# Side-chain replacements in a minibinder against a DUF3168 protein

The target was a DUF3168 domain-containing protein from Microbacteriaceae.

Target sequence: MSTIELLIPADVEVASLDHVSLHLPDHGFPNVTKAKGTLGTKLPKKNPKPPEFGRLFSTGGPPRDLVTDSPTLVVEGYAEQEQRARDLCALMVAIIEAAGRSGMLGTEIVYRARATSLPGNLPHPQVPSHFRFTAMISVDLRRKTA

Starting binder sequence: SNNKLSEEDFYEIVNKLRELDEDKLDELAKELYEKYGLSEEDKEELKELLKIFAKYINDPDFVLIVITVIYDIDDMKEAIKYGKERVKEFLSR

Predicted structure:
């Protein structure tokens, strides 16, 4: 009886959150981390919201080949000051793009990461206390064996 | 009742928008109208908004507006208003 090798998509959200959470503190955002509840796939539940926080999530994407998928990430930087929100979003993009050059996003193998929409001012109607900048990134991520 | 789109409706809407099929967009608008109890005026505005969304759904900058309207807003009337304002700004660039 032969064993069938399964190739399962890596979790681009977990990989990205882990990677961004590790690197943001070194770049002037020490309070935007998974551990502090200020970086995740959902808005912070706390009210009032933290002064600065990030959100990222995947909107899906096509497979590229048998071992690689090309998911898309939405990346958001929130802050009470416009320049900080812009800088946070841009830095999240830069960190993920740098992972594309180094080959690792968190613990996952990444072949490419490129912004497909640069950070733009797009207010969130239910978070009026904060500016929001949003961007999109295409990520080529290696599948995992099961 | 709650005017917020369910998570299942969100993914269904995005998929239908990417298909660029006017008949499916009309069905979607009717489903949303009936599910969320929209007025006839709001129904027409929703139809027009969905047609614009379908036309520009492949522009990455525009997709972020669509996601906010569909995913982030709890109230369908507020979502329609927000969408109209952002579309106006987008098209004026």
């Amino acid at each position: 009886m032969s064993t069938i090798e399964l190739l399962i998509p890596a979790d681009v959200e977990v990989a990205s959150l882990d990677h961004v959470s590790l690197h943001l503190p070194d770049h002037g955002f020490p309070n935007v981390t998974k551990a502090k509840g200020t970086l995740g796939t959902k808005l912070p539940k706390k009210n009032p919201k933290p002064p600065e926080f990030g959100r990222l999530f995947s909107t899906g994407g096509p497979p590229r080949d048998l071992v690689t998928d090309s998911p898309t990430l939405v990346v958001e930087g929130y802050a009470e000051q416009e320049q900080r929100a812009r800088d946070l979003c841009a830095l999240m993009v830069a960190i993920i793009e740098a992972a594309g050059r180094s080959g690792m996003l968190g613990t996952e193998i990444v072949y490419r990461a490129r912004a497909t929409s640069l950070p733009g001012n797009l207010p969130h109607p239910q978070v009026p206390s904060h500016f929001r900048f949003t961007a999109m990134i295409s990520v080529d991520l290696r599948r995992k064996t099961a | 009742s709650n005017n917020k789109l369910s998570e299942e409706d969100f993914y269904e809407i995005v998929n239908k928008l990417r298909e660029l099929d006017e008949d499916k967009l009309d069905e979607l608008a009717k489903e949303l109208y009936e599910k969320y109890g929209l007025s006839e005026e709001d129904k027409e505005e929703l139809k027009e908004l969905l047609k614009i969304f379908a036309k520009y759904i492949n522009d990455p900058d525009f997709v972020l507006i669509v996601i906010t309207v569909i995913y982030d807003i709890d109230d369908m009337k507020e979502a329609i208003k927000y969408g109209k304002e952002r579309v106006k700004e987008f098209l004026s660039r």

Every structure and effect reported here came from computational modelling of the interface, not from measurement.

## Round 1: positions 67, 71 and 86

The binder received I to F at position 67, Y to H at position 71 and R to M at position 86, and was predicted to bind worse than its parent, the starting design. In helix 4, I67 had rested against target F57 and Y71 had hydrogen-bonded to target K42, while R86 in helix 5 had met target L122. The variant could not be placed reliably, leaving the cause unresolved, and was discarded.

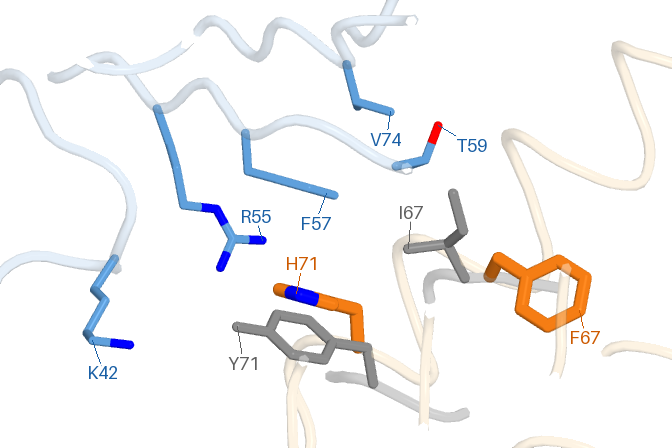
I to F at position 67 and Y to H at position 71 near target K42, R55 and F57, with old side chains gray, new ones orange and target residues blue. Throughout, dashed lines are the polar contacts of just the one model drawn; only those that persist from model to model count as bonds in the text.

## Round 2: position 28

Replacing L with F at position 28 left predicted binding essentially unchanged. Neither side chain at this helix 2 site engaged the target consistently, and the parent was kept.

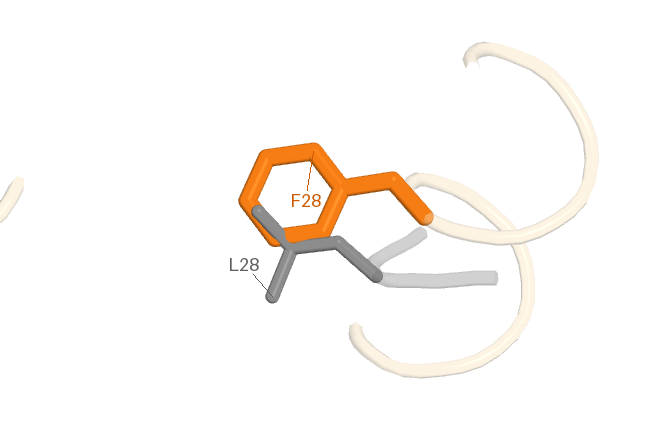
L to F at position 28, with no target residue near enough to draw.

## Round 3: position 73

With I to F at position 73, the design was predicted to bind worse and was dropped. The binder's loop residue I73 had leaned against target P125, whereas the variant had no dependable binding geometry. The larger, rigid ring may have been difficult to accommodate.

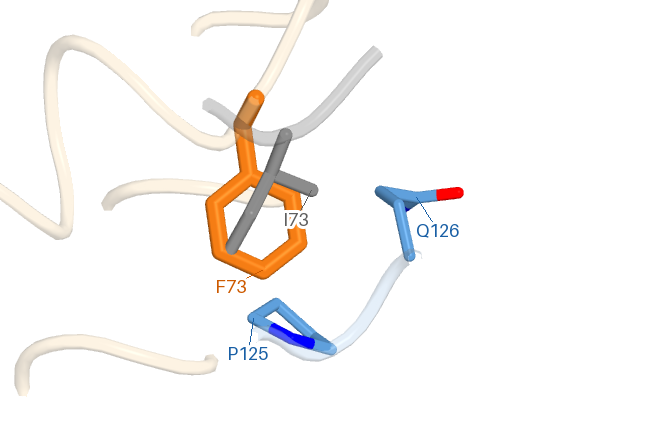
I to F at position 73, beside target P125 and Q126.

## Round 4: position 73

The replacement of I to A at position 73 gave a design predicted to bind better, which became the parent. A73 gave up the contact with target P125, but binder I67 now reached target T59, T68 met target L122, and D72 hydrogen-bonded to target H124. The hydrogen bonds from binder T68 to target R132 and binder Y71 to target K42 disappeared, as did the D72 salt bridge to target R55. A smaller loop residue may have let helix 4 settle more favorably.

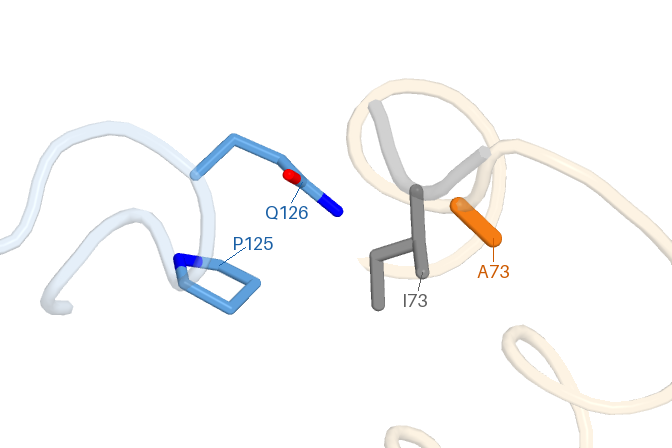
I to A at position 73, beside target P125 and Q126.

## Round 5: positions 30, 61 and 73

Predicted binding worsened after K to E at position 30, D to N at position 61 and A to F at position 73. Of the original residues, only D61 in helix 4 had a steady partner, hydrogen-bonding to target S117. The rejected variant could not be positioned with confidence. F73 had already been unfavorable alone, so the loss need not have come from neutralizing D61.

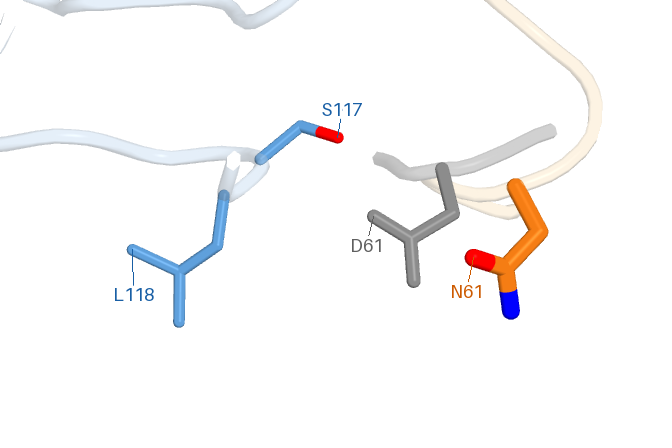
D to N at position 61, near target S117 and L118.

## Round 6: positions 11, 71 and 86

A variant combining Y to K at position 11, Y to K at position 71 and R to Q at position 86 was predicted to bind far better and was carried forward. K11 in helix 1 lost a marginal contact with target S58. K71 lay against target R55 and F57, where tyrosine had met only F57. R86 had sat near the likewise positive target R132, and neutral Q86, which grazed target L122, plausibly relieved that repulsion.

Helix 1 also gained contacts: binder F10 met target F57, and binder R18 lay against target T59 and hydrogen-bonded to the backbone of target G60. Binder V63 lost its contact with target M136. No single replacement could be credited with the gain.

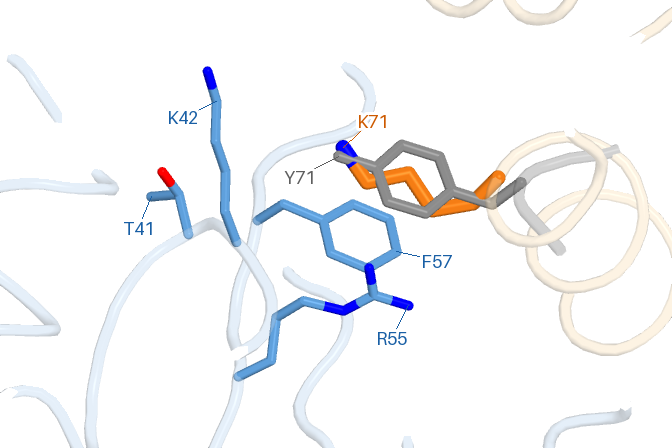
Y to K at position 71, with target T41, K42, R55 and F57.

## Round 7: positions 60, 61 and 71

Together, P to Y at position 60, D to H at position 61 and K to F at position 71 made predicted binding far worse. In the parent, which was retained, P60 skimmed target T116, S117 and M136, D61 bonded to target S117, and K71 lay along target R55 and F57. Aromatic rings may have crowded this face of helix 4, but no reliable arrangement emerged to show it.

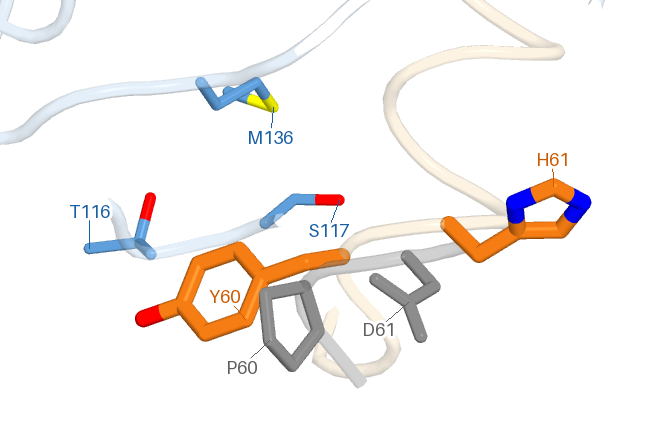
P to Y at position 60 and D to H at position 61, near target T116, S117 and M136.

## Round 8: position 64

The design with L to W at position 64 was predicted to bind far worse and was set aside. L64 in helix 4 had nestled against target strand residues V74, T134, A135 and M136. Tryptophan lost V74 while reaching target S117 and L122 and forming a backbone hydrogen bond with target R132. Its bulk apparently disturbed other contacts, since binder R18, D61 and T68 lost their respective links to target G60, S117 and L122. A new salt bridge from binder E7 to target K42 did not compensate.

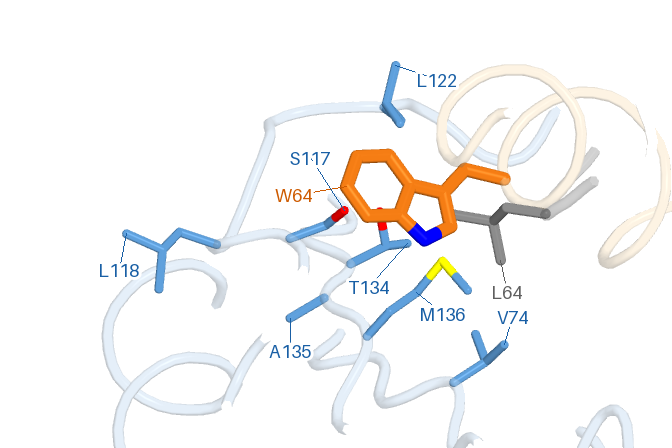
L to W at position 64, with the old binder laid onto the new pose near target V74, S117, L122, T134 and M136.

## Round 9: position 74

Far worse binding was predicted for D to Q at position 74, so the aspartate stayed. Both side chains at this loop site only brushed target Q126, and the contacts did not explain the loss.

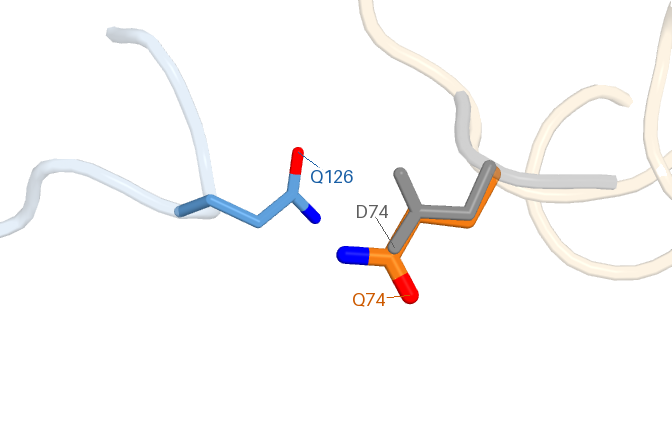
D to Q at position 74, beside target Q126.

## Round 10: position 64

After L to M at position 64, the binder was predicted to bind worse. Methionine preserved contact with target T134, A135 and M136 but exchanged target V74 for S117, while binder I65 gained target L122. Branched leucine, which was kept, probably fitted this patch better than a flexible, unbranched chain.

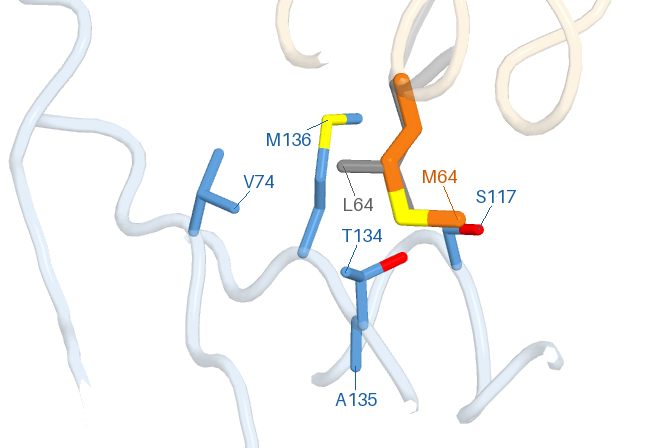
L to M at position 64, among target V74, S117, T134, A135 and M136.

## Round 11: positions 68, 72 and 82

The combination of T to Q at position 68, D to H at position 72 and Y to M at position 82 was predicted to bind far worse and was not kept. In this parent, D72 formed salt bridges with target R55 and R132 and engaged the target loop from H124 to Q126, despite the nearby negative charge of target E76. T68 touched target L122, and Y82 in helix 5 lay against target P125 and hydrogen-bonded to the backbone of target P123. Losing the acid between the arginines was a plausible cause, although the variant's placement was uncertain and the replacements were not separated.

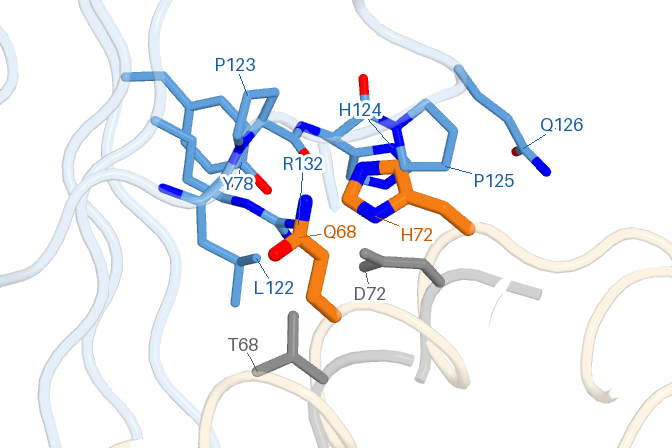
T to Q at position 68 and D to H at position 72, with the variant laid onto the parent's pose near target L122, H124, P125, Q126 and R132.

## Round 12: positions 30, 71 and 82

Introducing K to E at position 30, K to R at position 71 and Y to E at position 82 gave far worse predicted binding, and the parent stood. Position 30 in helix 2 still had no steady partner. R71 kept target F57 and bonded to the backbone of target T41, but brought its positive charge close to target R55. E82 lost the tyrosine's hold on the target loop, only grazing P125 and Q126. The binder shifted, gaining a salt bridge from K11 to target E13 while R18 left target T59 and G60. Either the repulsion or the missing ring could have contributed.

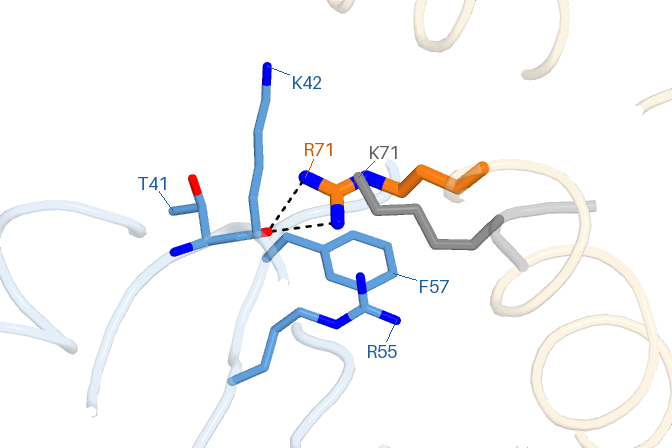
K to R at position 71, with target T41, K42, R55 and F57.

## Round 13: positions 60, 78 and 82

With P to I at position 60, E to A at position 78 and Y to E at position 82, the variant was predicted to bind far worse and was discarded. I60 made fuller contact with target S117 and M136, but A78 lost the glutamate's hydrogen bond to target Q126, and E82 gave up target P123 and P125. The binder again moved, breaking the links from R18 to target T59 and G60 and from D61 to target S117. Every variant lacking Y82 had fared badly, suggesting a role for it without isolating one.

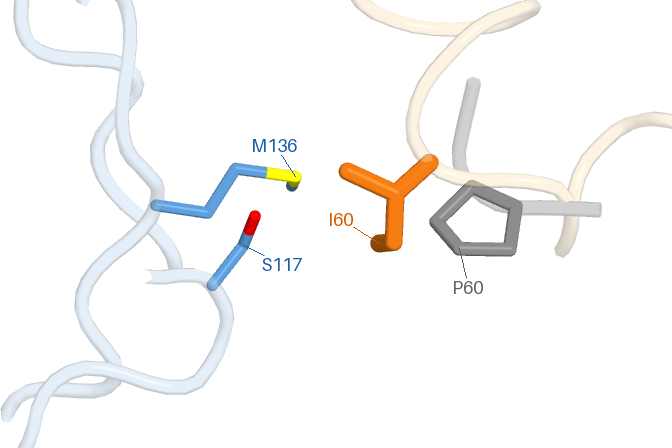
P to I at position 60, with the old binder laid onto the new pose near target S117 and M136.

## Round 14: position 15

No appreciable change in predicted binding followed N to S at position 15, and the parent was retained. The shorter helix 1 side chain lost a glancing contact with target T59, and binder R18 no longer lay against that residue. Both contacts appeared dispensable.

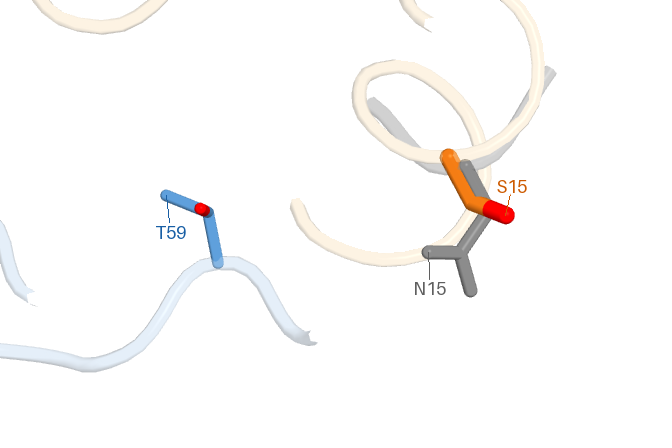
N to S at position 15, near target T59.

## Round 15: position 10

The variant bearing F to M at position 10 was predicted to bind far worse and was rejected. Methionine still touched target F57, and binder K11 reached target T59, but R18 lost its hydrogen bonds to target T59 and G60. The aromatic ring may have matched F57 better and helped to position helix 1.

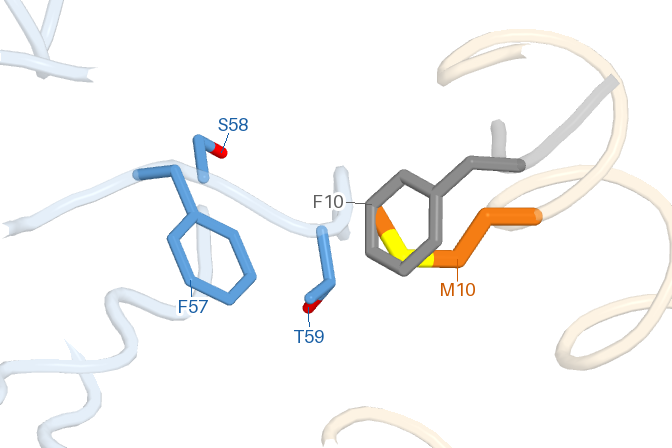
F to M at position 10, beside target F57, S58 and T59.

## Round 16: positions 5, 8 and 68

Better binding was predicted for L to I at position 5, E to K at position 8 and T to V at position 68, and all were adopted. Positions 5 and 8, in a loop and helix 1, had no lasting target contact before or after. V68 kept target L122 and added T134. Binder F10 and V14 gained target T59, and L64 reached target S117, while R18 released target T59 and G60. Exchanging threonine's hydroxyl for a methyl probably improved nonpolar packing at nearly constant size, although the other replacements may have helped indirectly.

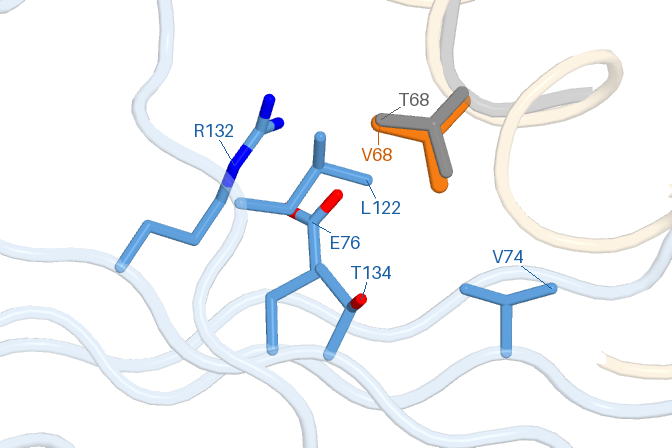
T to V at position 68, among target V74, E76, L122, R132 and T134.

## Round 17: position 64

Predicted binding became far worse with L to F at position 64, so leucine remained. The ring kept target V74, T134, A135 and M136 but lost S117. Binder D61, I67 and V68 also parted from target S117, F57 and T134, respectively, although R18 regained its hydrogen bond to target T59. As with tryptophan, extra bulk seemed to keep neighboring helix 4 residues from their partners.

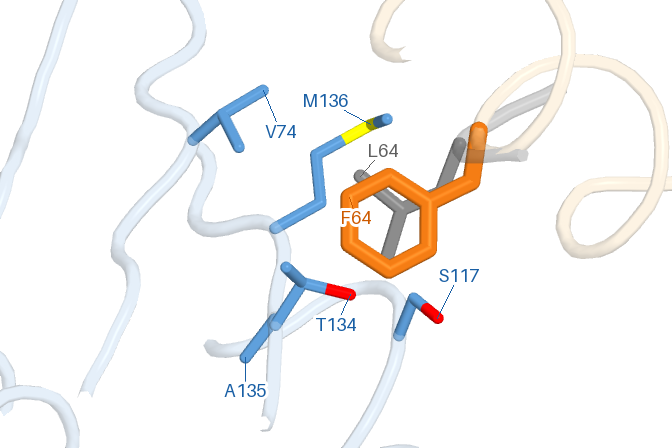
L to F at position 64, among target V74, S117, T134, A135 and M136.

## The final design and the target's preferences

The best design came from round 16, combined the replacements of rounds 4, 6 and 16, and was predicted to bind far better than the start, with a confidently modelled interface.

Final binder sequence: SNNKISEKDFKEIVNKLRELDEDKLDELAKELYEKYGLSEEDKEELKELLKIFAKYINDPDFVLIVIVVIKDADDMKEAIKYGKEQVKEFLSR

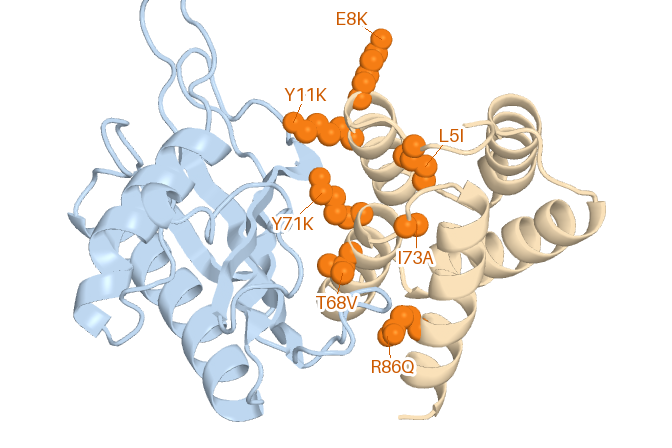
The final complex, with the target pale blue, the binder pale orange and side chains differing from the start as orange spheres.

The predictions favored a nonpolar face on helix 4, built from V63, L64, I67 and V68, against target F57, V74, L122, T134 and M136. Leucine at position 64 outperformed every alternative tried. Helix 1 extended this face through V14 and an aromatic F10, which was much preferred to methionine beside target F57.

Around this core, the favored design had D61 bonded to target S117, R18 to target T72, K71 along target R55 and F57, and an acidic D72 between target R55 and R132. Binder E78 and Y82 held the target loop at P125 and Q126. Support for these residues, and for a neutral glutamine at position 86, came only from modelled contacts or combined replacements, whereas single replacements supported a small residue at position 73 and aspartate at position 74. The predictions argued against bulky rings at positions 64 and 73 and, less directly, against removing D72 or Y82 or placing arginines close to target R55 and R132.